Target sequence: MPKILLVGQDVRLLGTRAAVLRKTRAQVNYCLGSQAVGRVKSERPDLVVLCHSLLEGEAESIADDIRKCCKTTKVLMVLSEAGTEFPLQDGKFDAICLSRPDRLIACAKGLLGGPLPHCVQGMKGNGEATLAP

Starting binder sequence: MSKELEKEFEKEVDELEEELIKNGLLTGGISEKEAIKKVKEEGKELAGLDKKVLKYFIKVLIKFYSGVPLSETELEILWNIAWLILINKQ

Modelled complex:
């Protein structure tokens, strides 16, 4: 069973966003940003989902630390609906998506190698479009 | 969804309404009673979620249908709620 660690700053939003992610049938836990690297080391999740509520630069720092300690963990960055264009940065995030539940589910499944690993890549055909319209 | 889960959900809605009235966030007036009915009807698809998460959803739904202003975080929670309700009806 895939393991997802959801990371953000608001426990209520984290809990409700975890309910959305559980539709992937993954085991979903959540924590605050300050706990993320320690939780990755102890839990070894398959996917870490970083929420837009994290402080400026915090998501990038967490992603860097995860890459150093757990190379098999995929990292998904979630943007607010206002964050429209965000180019995939070299090696920091495996994917970037909007916070819409349908987009979040599709991206998470793709990174976990689920039923639609490449089927949702209609916008990924050129390798530059990481957000599906 | 089972009738037992629906009854537990409705009980949770009633308990949270009472909590909100006790805390001064609702008055218990007629328009709020209509909002509670709407929450029970529209929110029943959420029955069976973890109780702590469900508590947050129900509170946001009660505020939404009662016309109480929602914060930006609560609006995001409402979006998640709407999606979960939609997907569970399919």
């Amino acid at each position: 069973m895939p393991k997802i660690l959801l990371v953000g700053q608001d426990v209520r939003l984290l809990g409700t966003r975890a309910a959305v992610l559980r539709k992937t049938r993954a085991q979903v836990n959540y924590c605050l940003g300050s706990q993320a690297v320690g939780r990755v080391k102890s839990e070894r999740p398959d996917l870490v989902v970083l929420c837009h509520s994290l402080l400026e630069g915090e998501a990038e720092s967490i992603a860097d630390d995860i890459r150093k300690c757990c190379k098999t963990t995929k990292v998904l960055m979630v943007l607010s609906e206002a964050g429209t264009e965000f180019p995939l940065q070299d090696g920091k995030f495996d994917a970037i998506c909007l916070s819409r539940p349908d987009r979040l589910i599709a991206c998470a499944k793709g990174l976990l190698g689920g039923p639609l690993p490449h089927c949702v890549q209609g916008m990924k055909g050129n390798g530059e479009a990481t957000l599906a319209p | 969804m089972s009738k037992e889960l629906e009854k537990e959900f409705e009980k949770e809605v009633d308990e949270l309404e009472e909590e909100l009235i006790k805390n001064g966030l609702l008055t218990g007036g007629i328009s709020e009673k209509e909002a509670i009915k709407k929450v029970k009807e529209e929110g029943k698809e959420l029955a069976g979620l973890d109780k702590k998460v469900l508590k947050y959803f129900i509170k946001v739904l009660i505020k939404f249908y009662s016309g109480v202003p929602l914060s930006e975080t609560e609006l995001e929670i409402l979006w998640n709620i709407a999606w979960l309700i939609l997907i569970n009806k399919q």

The target is a response regulatory domain-containing protein, and the binder is a 90-residue minibinder. The site centres on a target helix bearing R12, L13, T16, R17, A19, V20 and K23, with D10, H52, S99, P101, D102 and I105 nearby. The binder faces it with its third and fourth helices.

All structures and binding outcomes here are computed predictions, not measurements. Each design edits the baseline, the best binder so far.

Problem: Three edits fall in the binder's fourth helix: T to Y at position 73, W to K at 83 and N to Q at 88. T73 grazes target D10 and L13, W83 lies against target V20, K23, P101 and I105, and N88 hydrogen-bonds to target K23. What happens?

Solution: The modelled interface deteriorates sharply, with no reliable binding arrangement. Lysine probably suits the largely nonpolar patch under W83 poorly, though the other edits may contribute.

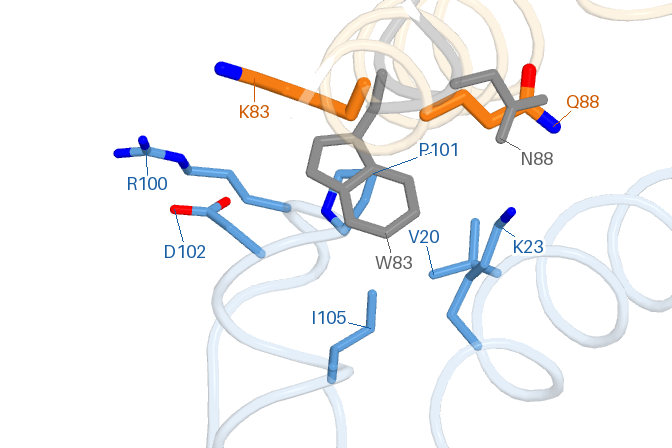
W to K at 83 and N to Q at 88 near target V20, K23 and P101, with old side chains gray, new ones orange and target residues blue. Only one of the repeated predictions is pictured each time, with dashes for its possible hydrogen bonds; the text counts only contacts that most of the models share.

Problem: What follows from W to H at position 83 and L to D at 84? Both original residues touch target V20 and K23, and L84 also meets target A19.

Solution: The binder finds no dependable placement, and the modelled interface is far worse. A smaller ring and a charged carboxylate are likely poor covers for this hydrophobic surface.

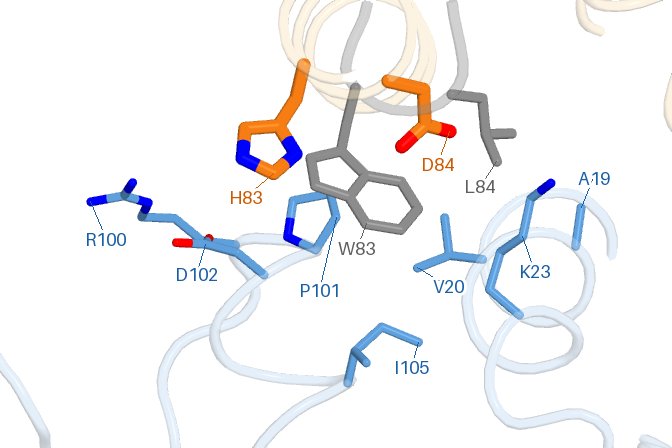
W to H at 83 and L to D at 84, overlaid on the baseline pose near target A19, V20 and K23.

Problem: In the third helix, binder Y56 rests on target R12, and F57 on target T16 and A19. In the fourth, E76 touches target L13, forms a salt bridge with R17 and hydrogen-bonds to H52. How do Y to F at position 56, F to Y at 57 and E to R at 76 fare?

Solution: The modelled interface deteriorates greatly, leaving the pose uncertain. Placing a positive charge opposite target R17 is a plausible cause, although it is not tested alone.

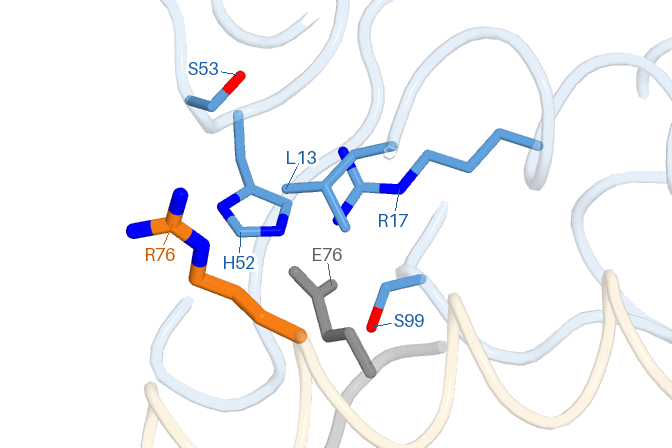
E to R at 76 beside target L13, R17 and H52.

Problem: Binder I77 sits against target R12, L13 and T16, next to E76 and its polar contacts. What about E to V at position 76 with I to V at 77?

Solution: A steep deterioration follows, and the modelled complex has no trustworthy pose. Valine cannot pair with target R17 and offers less packing surface than isoleucine, so both edits may hurt.

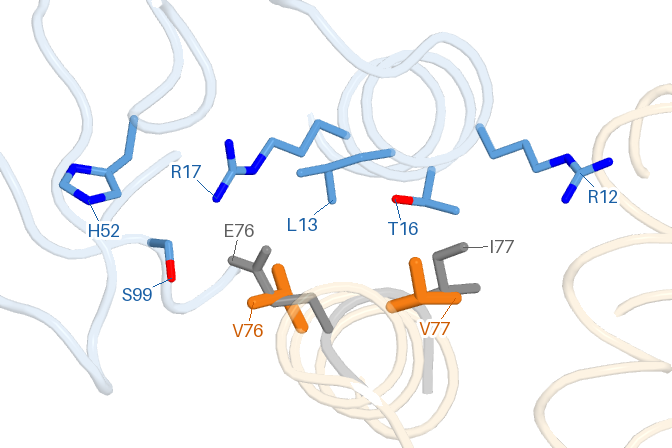
E to V at 76 and I to V at 77 among target L13, T16 and R17.

Problem: What comes of T to V at position 73, which lightly brushes target D10 and L13, and W to E at 83, over target V20, K23, P101 and I105?

Solution: The modelled interface deteriorates severely, and no convincing pose emerges. Glutamate could in principle pair with target K23, but probably cannot replace the broad nonpolar face of tryptophan.

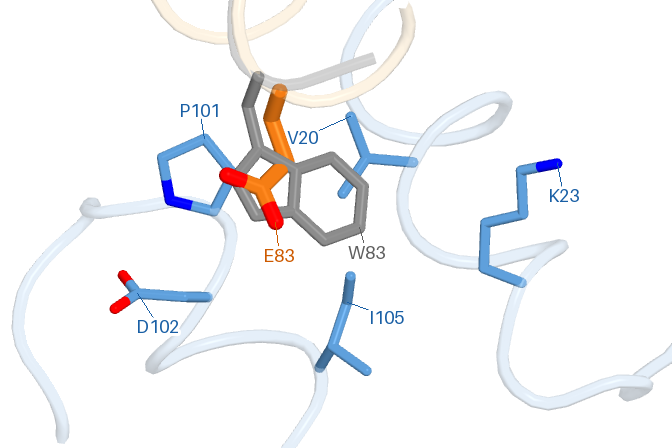
W to E at 83 near target V20, K23 and I105.

Problem: Binder T73 only skims target D10 and L13, while L86 has no lasting target contact. What do T to I at position 73 and L to N at 86 do?

Solution: The modelled interface improves, and both edits enter the baseline. I73 settles against target L13, N86 makes no steady contact, and binder F57 loses target A19. Better hydrophobic packing at L13 is the likely gain, though an indirect effect of N86 remains possible.

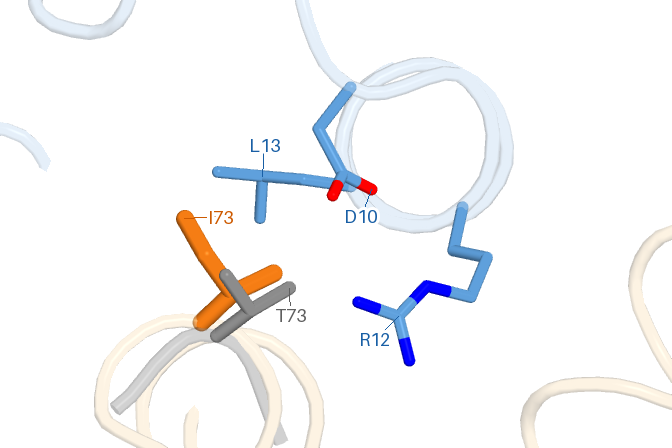
T to I at 73 beside target D10, R12 and L13.

Problem: Binder I73 and I77 share target L13, and L84 covers target A19, V20 and K23. What is the effect of I to A at positions 73 and 77 with L to R at 84?

Solution: No reliable pose survives as the modelled interface deteriorates heavily. The alanines presumably leave target L13 poorly covered, while arginine brings charge to a hydrophobic spot beside target K23.

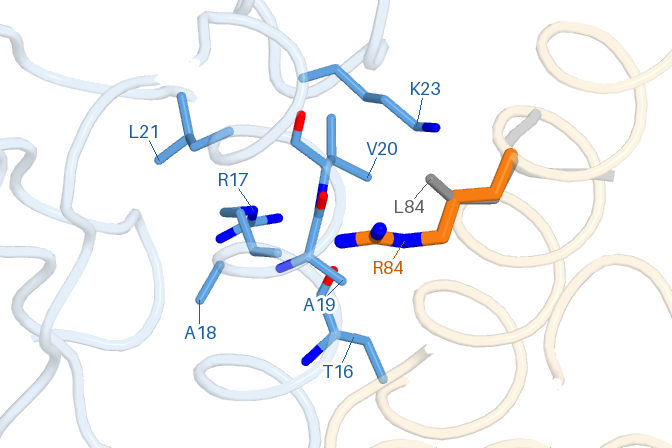
L to R at 84, overlaid on the baseline pose near target A19, V20 and K23.

Problem: Binder N80 hydrogen-bonds to target T16 and touches V20, one helical turn from W83 and its patch around target P101. How does N to H at position 80 work with W to Y at 83?

Solution: The modelled interface deteriorates drastically, with no settled placement. Tyrosine may be too small a substitute for tryptophan, but this pair alone cannot assign the blame.

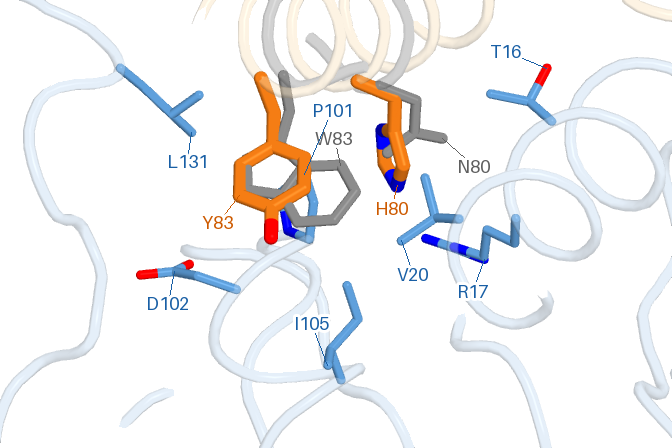
N to H at 80 and W to Y at 83 near target T16, V20 and P101.

Problem: What if N to H at position 80, by target T16 and V20, comes with I to A at 81 and L to F at 84? Binder I81 has no steady target contact, and L84 meets target A19, V20 and K23.

Solution: The modelled interface improves greatly, and all three edits join the baseline. H80 keeps the hydrogen bond to target T16 and adds packing against R17. F84 covers target A19 and V20, while A81 stays clear. Binder V53 shifts from target G15 to A19, Y56 gains target T16, and N88 loses its bond to target K23.

The two rings may fit the target helix more closely, though no edit is isolated. Since H80 is acceptable here, tyrosine at 83 becomes the likelier culprit in the previous design.

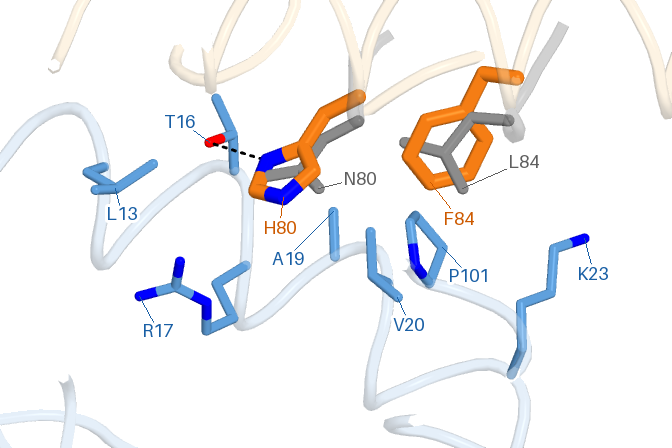
N to H at 80 and L to F at 84 along target T16, R17, A19 and V20.

Problem: Binder Y56 now lies against target R12 and T16, and F64 has no regular target contact. What results from Y to E at position 56 and F to Y at 64?

Solution: The modelled interface holds about level, so the baseline stays. E56 loses target T16 but still touches R12 and forms a salt bridge with it, perhaps an even trade. Y64 gains no steady contact.

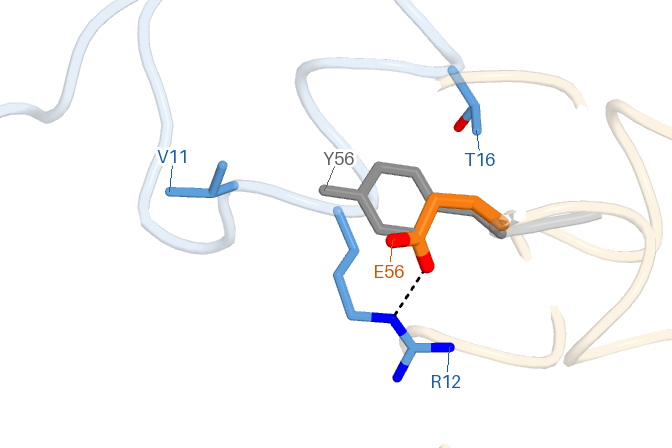
Y to E at 56 near target R12 and T16.

Problem: Binder V53 contacts target T16 and A19, and F84 contacts target A19 and V20. How do V to Y at position 53 and F to K at 84 turn out?

Solution: The deterioration is large, with no credible modelled pose. Tyrosine may crowd the target helix, and lysine probably serves A19 and V20 less well than an aromatic ring.

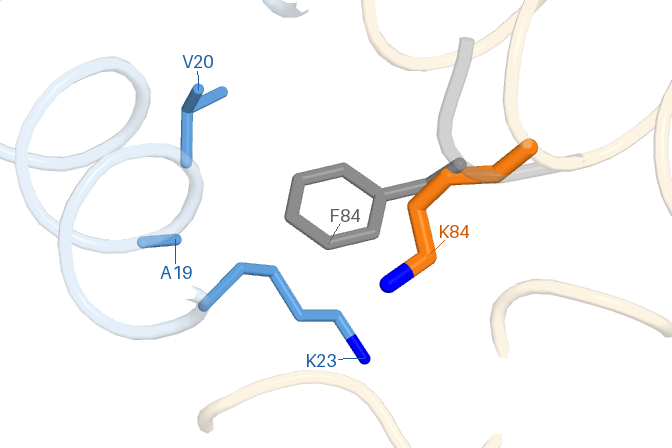
F to K at 84, overlaid on the baseline pose beside target A19, V20 and K23.

Problem: Target R12 has binder Y56 lying against it and a salt bridge to binder E74. What happens with Y to Q at position 56 and E to N at 74?

Solution: The modelled interface deteriorates markedly. Q56 keeps target R12 but loses T16, N74 only grazes target D10, and binder I73 loses target D10 and L13. Since glutamate is tolerated at 56, leaving R12 without an acidic partner may matter more than losing the ring.

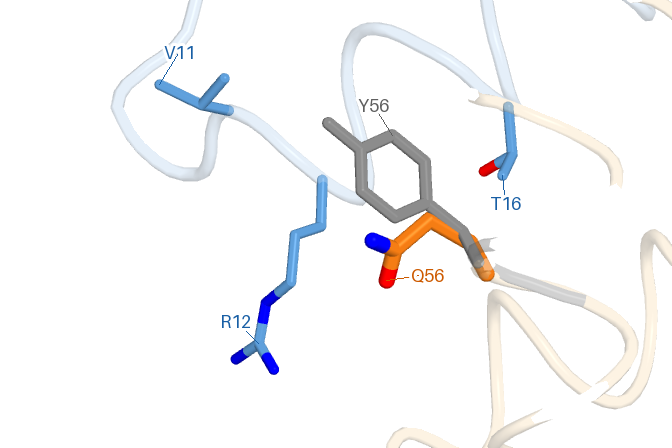
Y to Q at 56 near target V11, R12 and T16.

Problem: Binder Y56 touches target R12 and T16, while H80 bonds to target T16 and touches R17 and V20. What about Y to F at position 56 with H to N at 80?

Solution: Here the modelled interface deteriorates a great deal. F56 keeps both contacts, whereas N80 retains only target V20. That points to the loss of histidine, although the missing tyrosine hydroxyl could contribute.

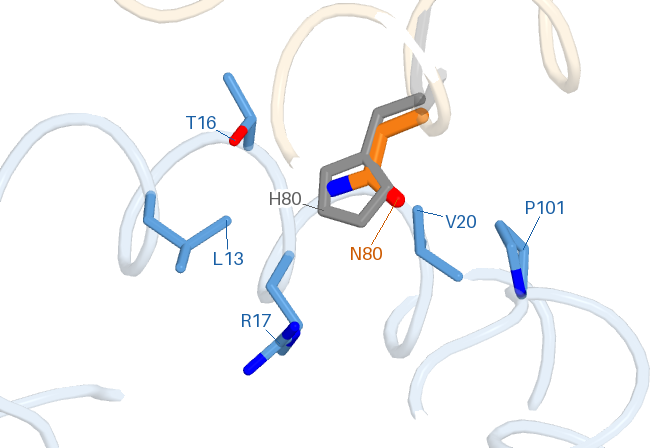
H to N at 80 near target T16, R17 and V20.

Problem: What do V to T at position 39, L to I at 54 and K to R at 89 change? These residues, in the binder's second, third and fourth helices, have no steady target contacts.

Solution: The modelled interface is essentially unchanged, as is the baseline. The replacements also stay clear of the target, which probably explains their small effect.

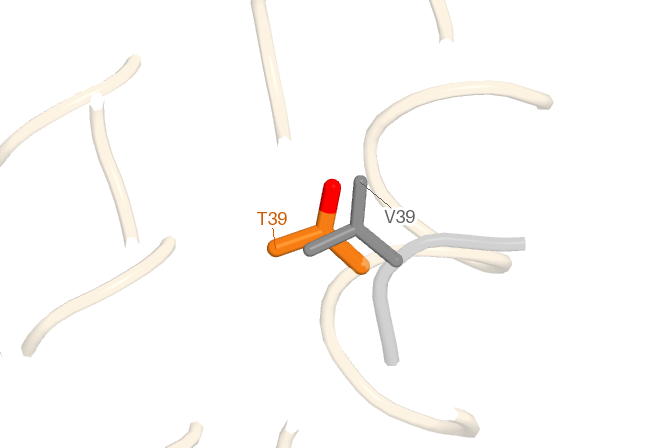
V to T at 39, with no target residue close enough to draw.

Problem: Binder Y56 and E74 both engage target R12, and F84 covers target A19 and V20. What follows from Y to A at position 56, E to W at 74 and F to R at 84?

Solution: The modelled interface deteriorates badly and lacks a dependable pose. Removing two partners of R12 while putting charge over V20 offers several possible causes that cannot be separated.

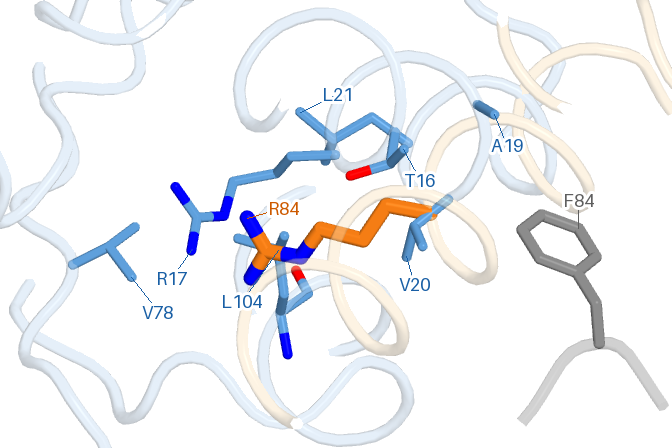
F to R at 84, overlaid on the baseline pose near target A19 and V20.

Problem: Binder E76 touches target L13, pairs with R17 and hydrogen-bonds to H52 and S99, while F84 rests on target A19 and V20. How do E to Q at position 76 and F to Y at 84 compare?

Solution: The modelled interface deteriorates. Q76 hydrogen-bonds to target R17 and S99 but loses the salt bridge, L13 and H52. Y84 trades target V20 for K23. Binder N88 regains target K23, V53 returns to target G15, and Y56 loses target T16. Both the lost charge and the shifted packing may count.

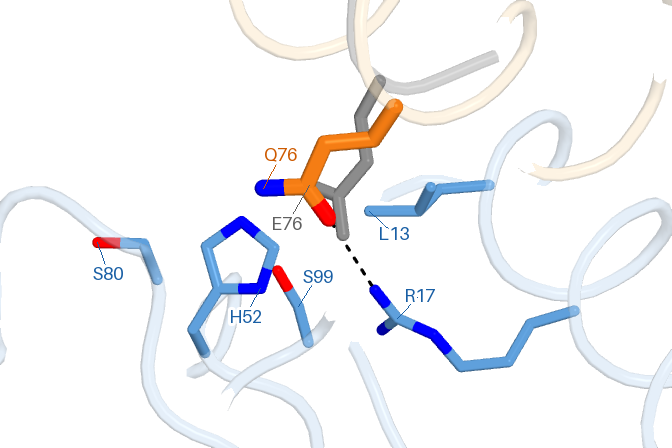
E to Q at 76 among target R17, H52 and S99.

Problem: Binder W83 covers its patch and hydrogen-bonds to target D102, beside F84 on target A19 and V20. What do W to I at position 83 and F to T at 84 bring?

Solution: A large deterioration leaves the modelled binder without a reliable placement. Both smaller side chains probably cover too little surface, and isoleucine cannot bond to target D102.

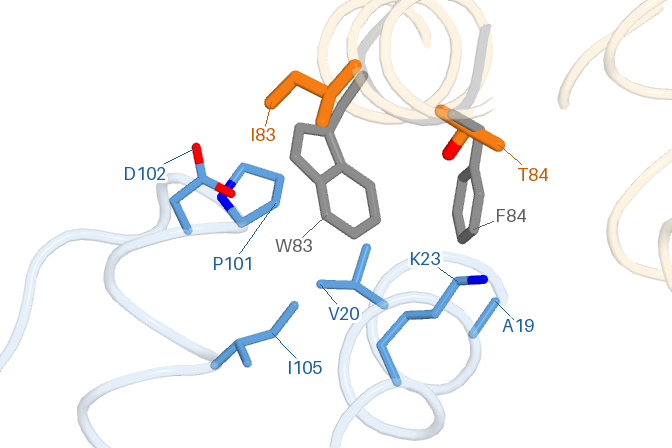
W to I at 83 and F to T at 84, overlaid on the baseline pose near target V20, P101 and D102.

The best design overall carries T to I at position 73, N to H at 80, I to A at 81, L to F at 84 and L to N at 86. Its modelled interface is confidently predicted and far better than the starting one.

Final binder sequence: MSKELEKEFEKEVDELEEELIKNGLLTGGISEKEAIKKVKEEGKELAGLDKKVLKYFIKVLIKFYSGVPLSEIELEILWHAAWFININKQ

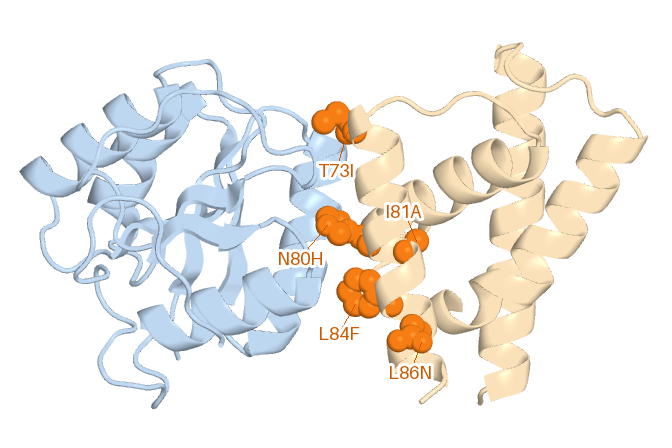
The whole final complex, with the target pale blue, the binder pale orange and the side chains that differ from the start as orange spheres.

The predictions favor a binder whose fourth helix covers the target's nonpolar patches and meets its arginines with acids. They favor isoleucines at 73 and 77 around target L13, histidine at 80 against target T16, R17 and V20, and phenylalanine at 84 over target A19 and V20. Tryptophan at 83 spans target V20, K23, P101 and I105, and every design replacing it fares far worse, though always alongside other edits.

Glutamates at 74 and 76 are favored as partners for target R12 and R17. In the third helix, V53 and F57 add packing at target T16, and position 56 appears to accept tyrosine or glutamate beside target R12. The predictions argue against charge at 83 or 84, smaller side chains in the hydrophobic contacts, and neutralizing or reversing either glutamate.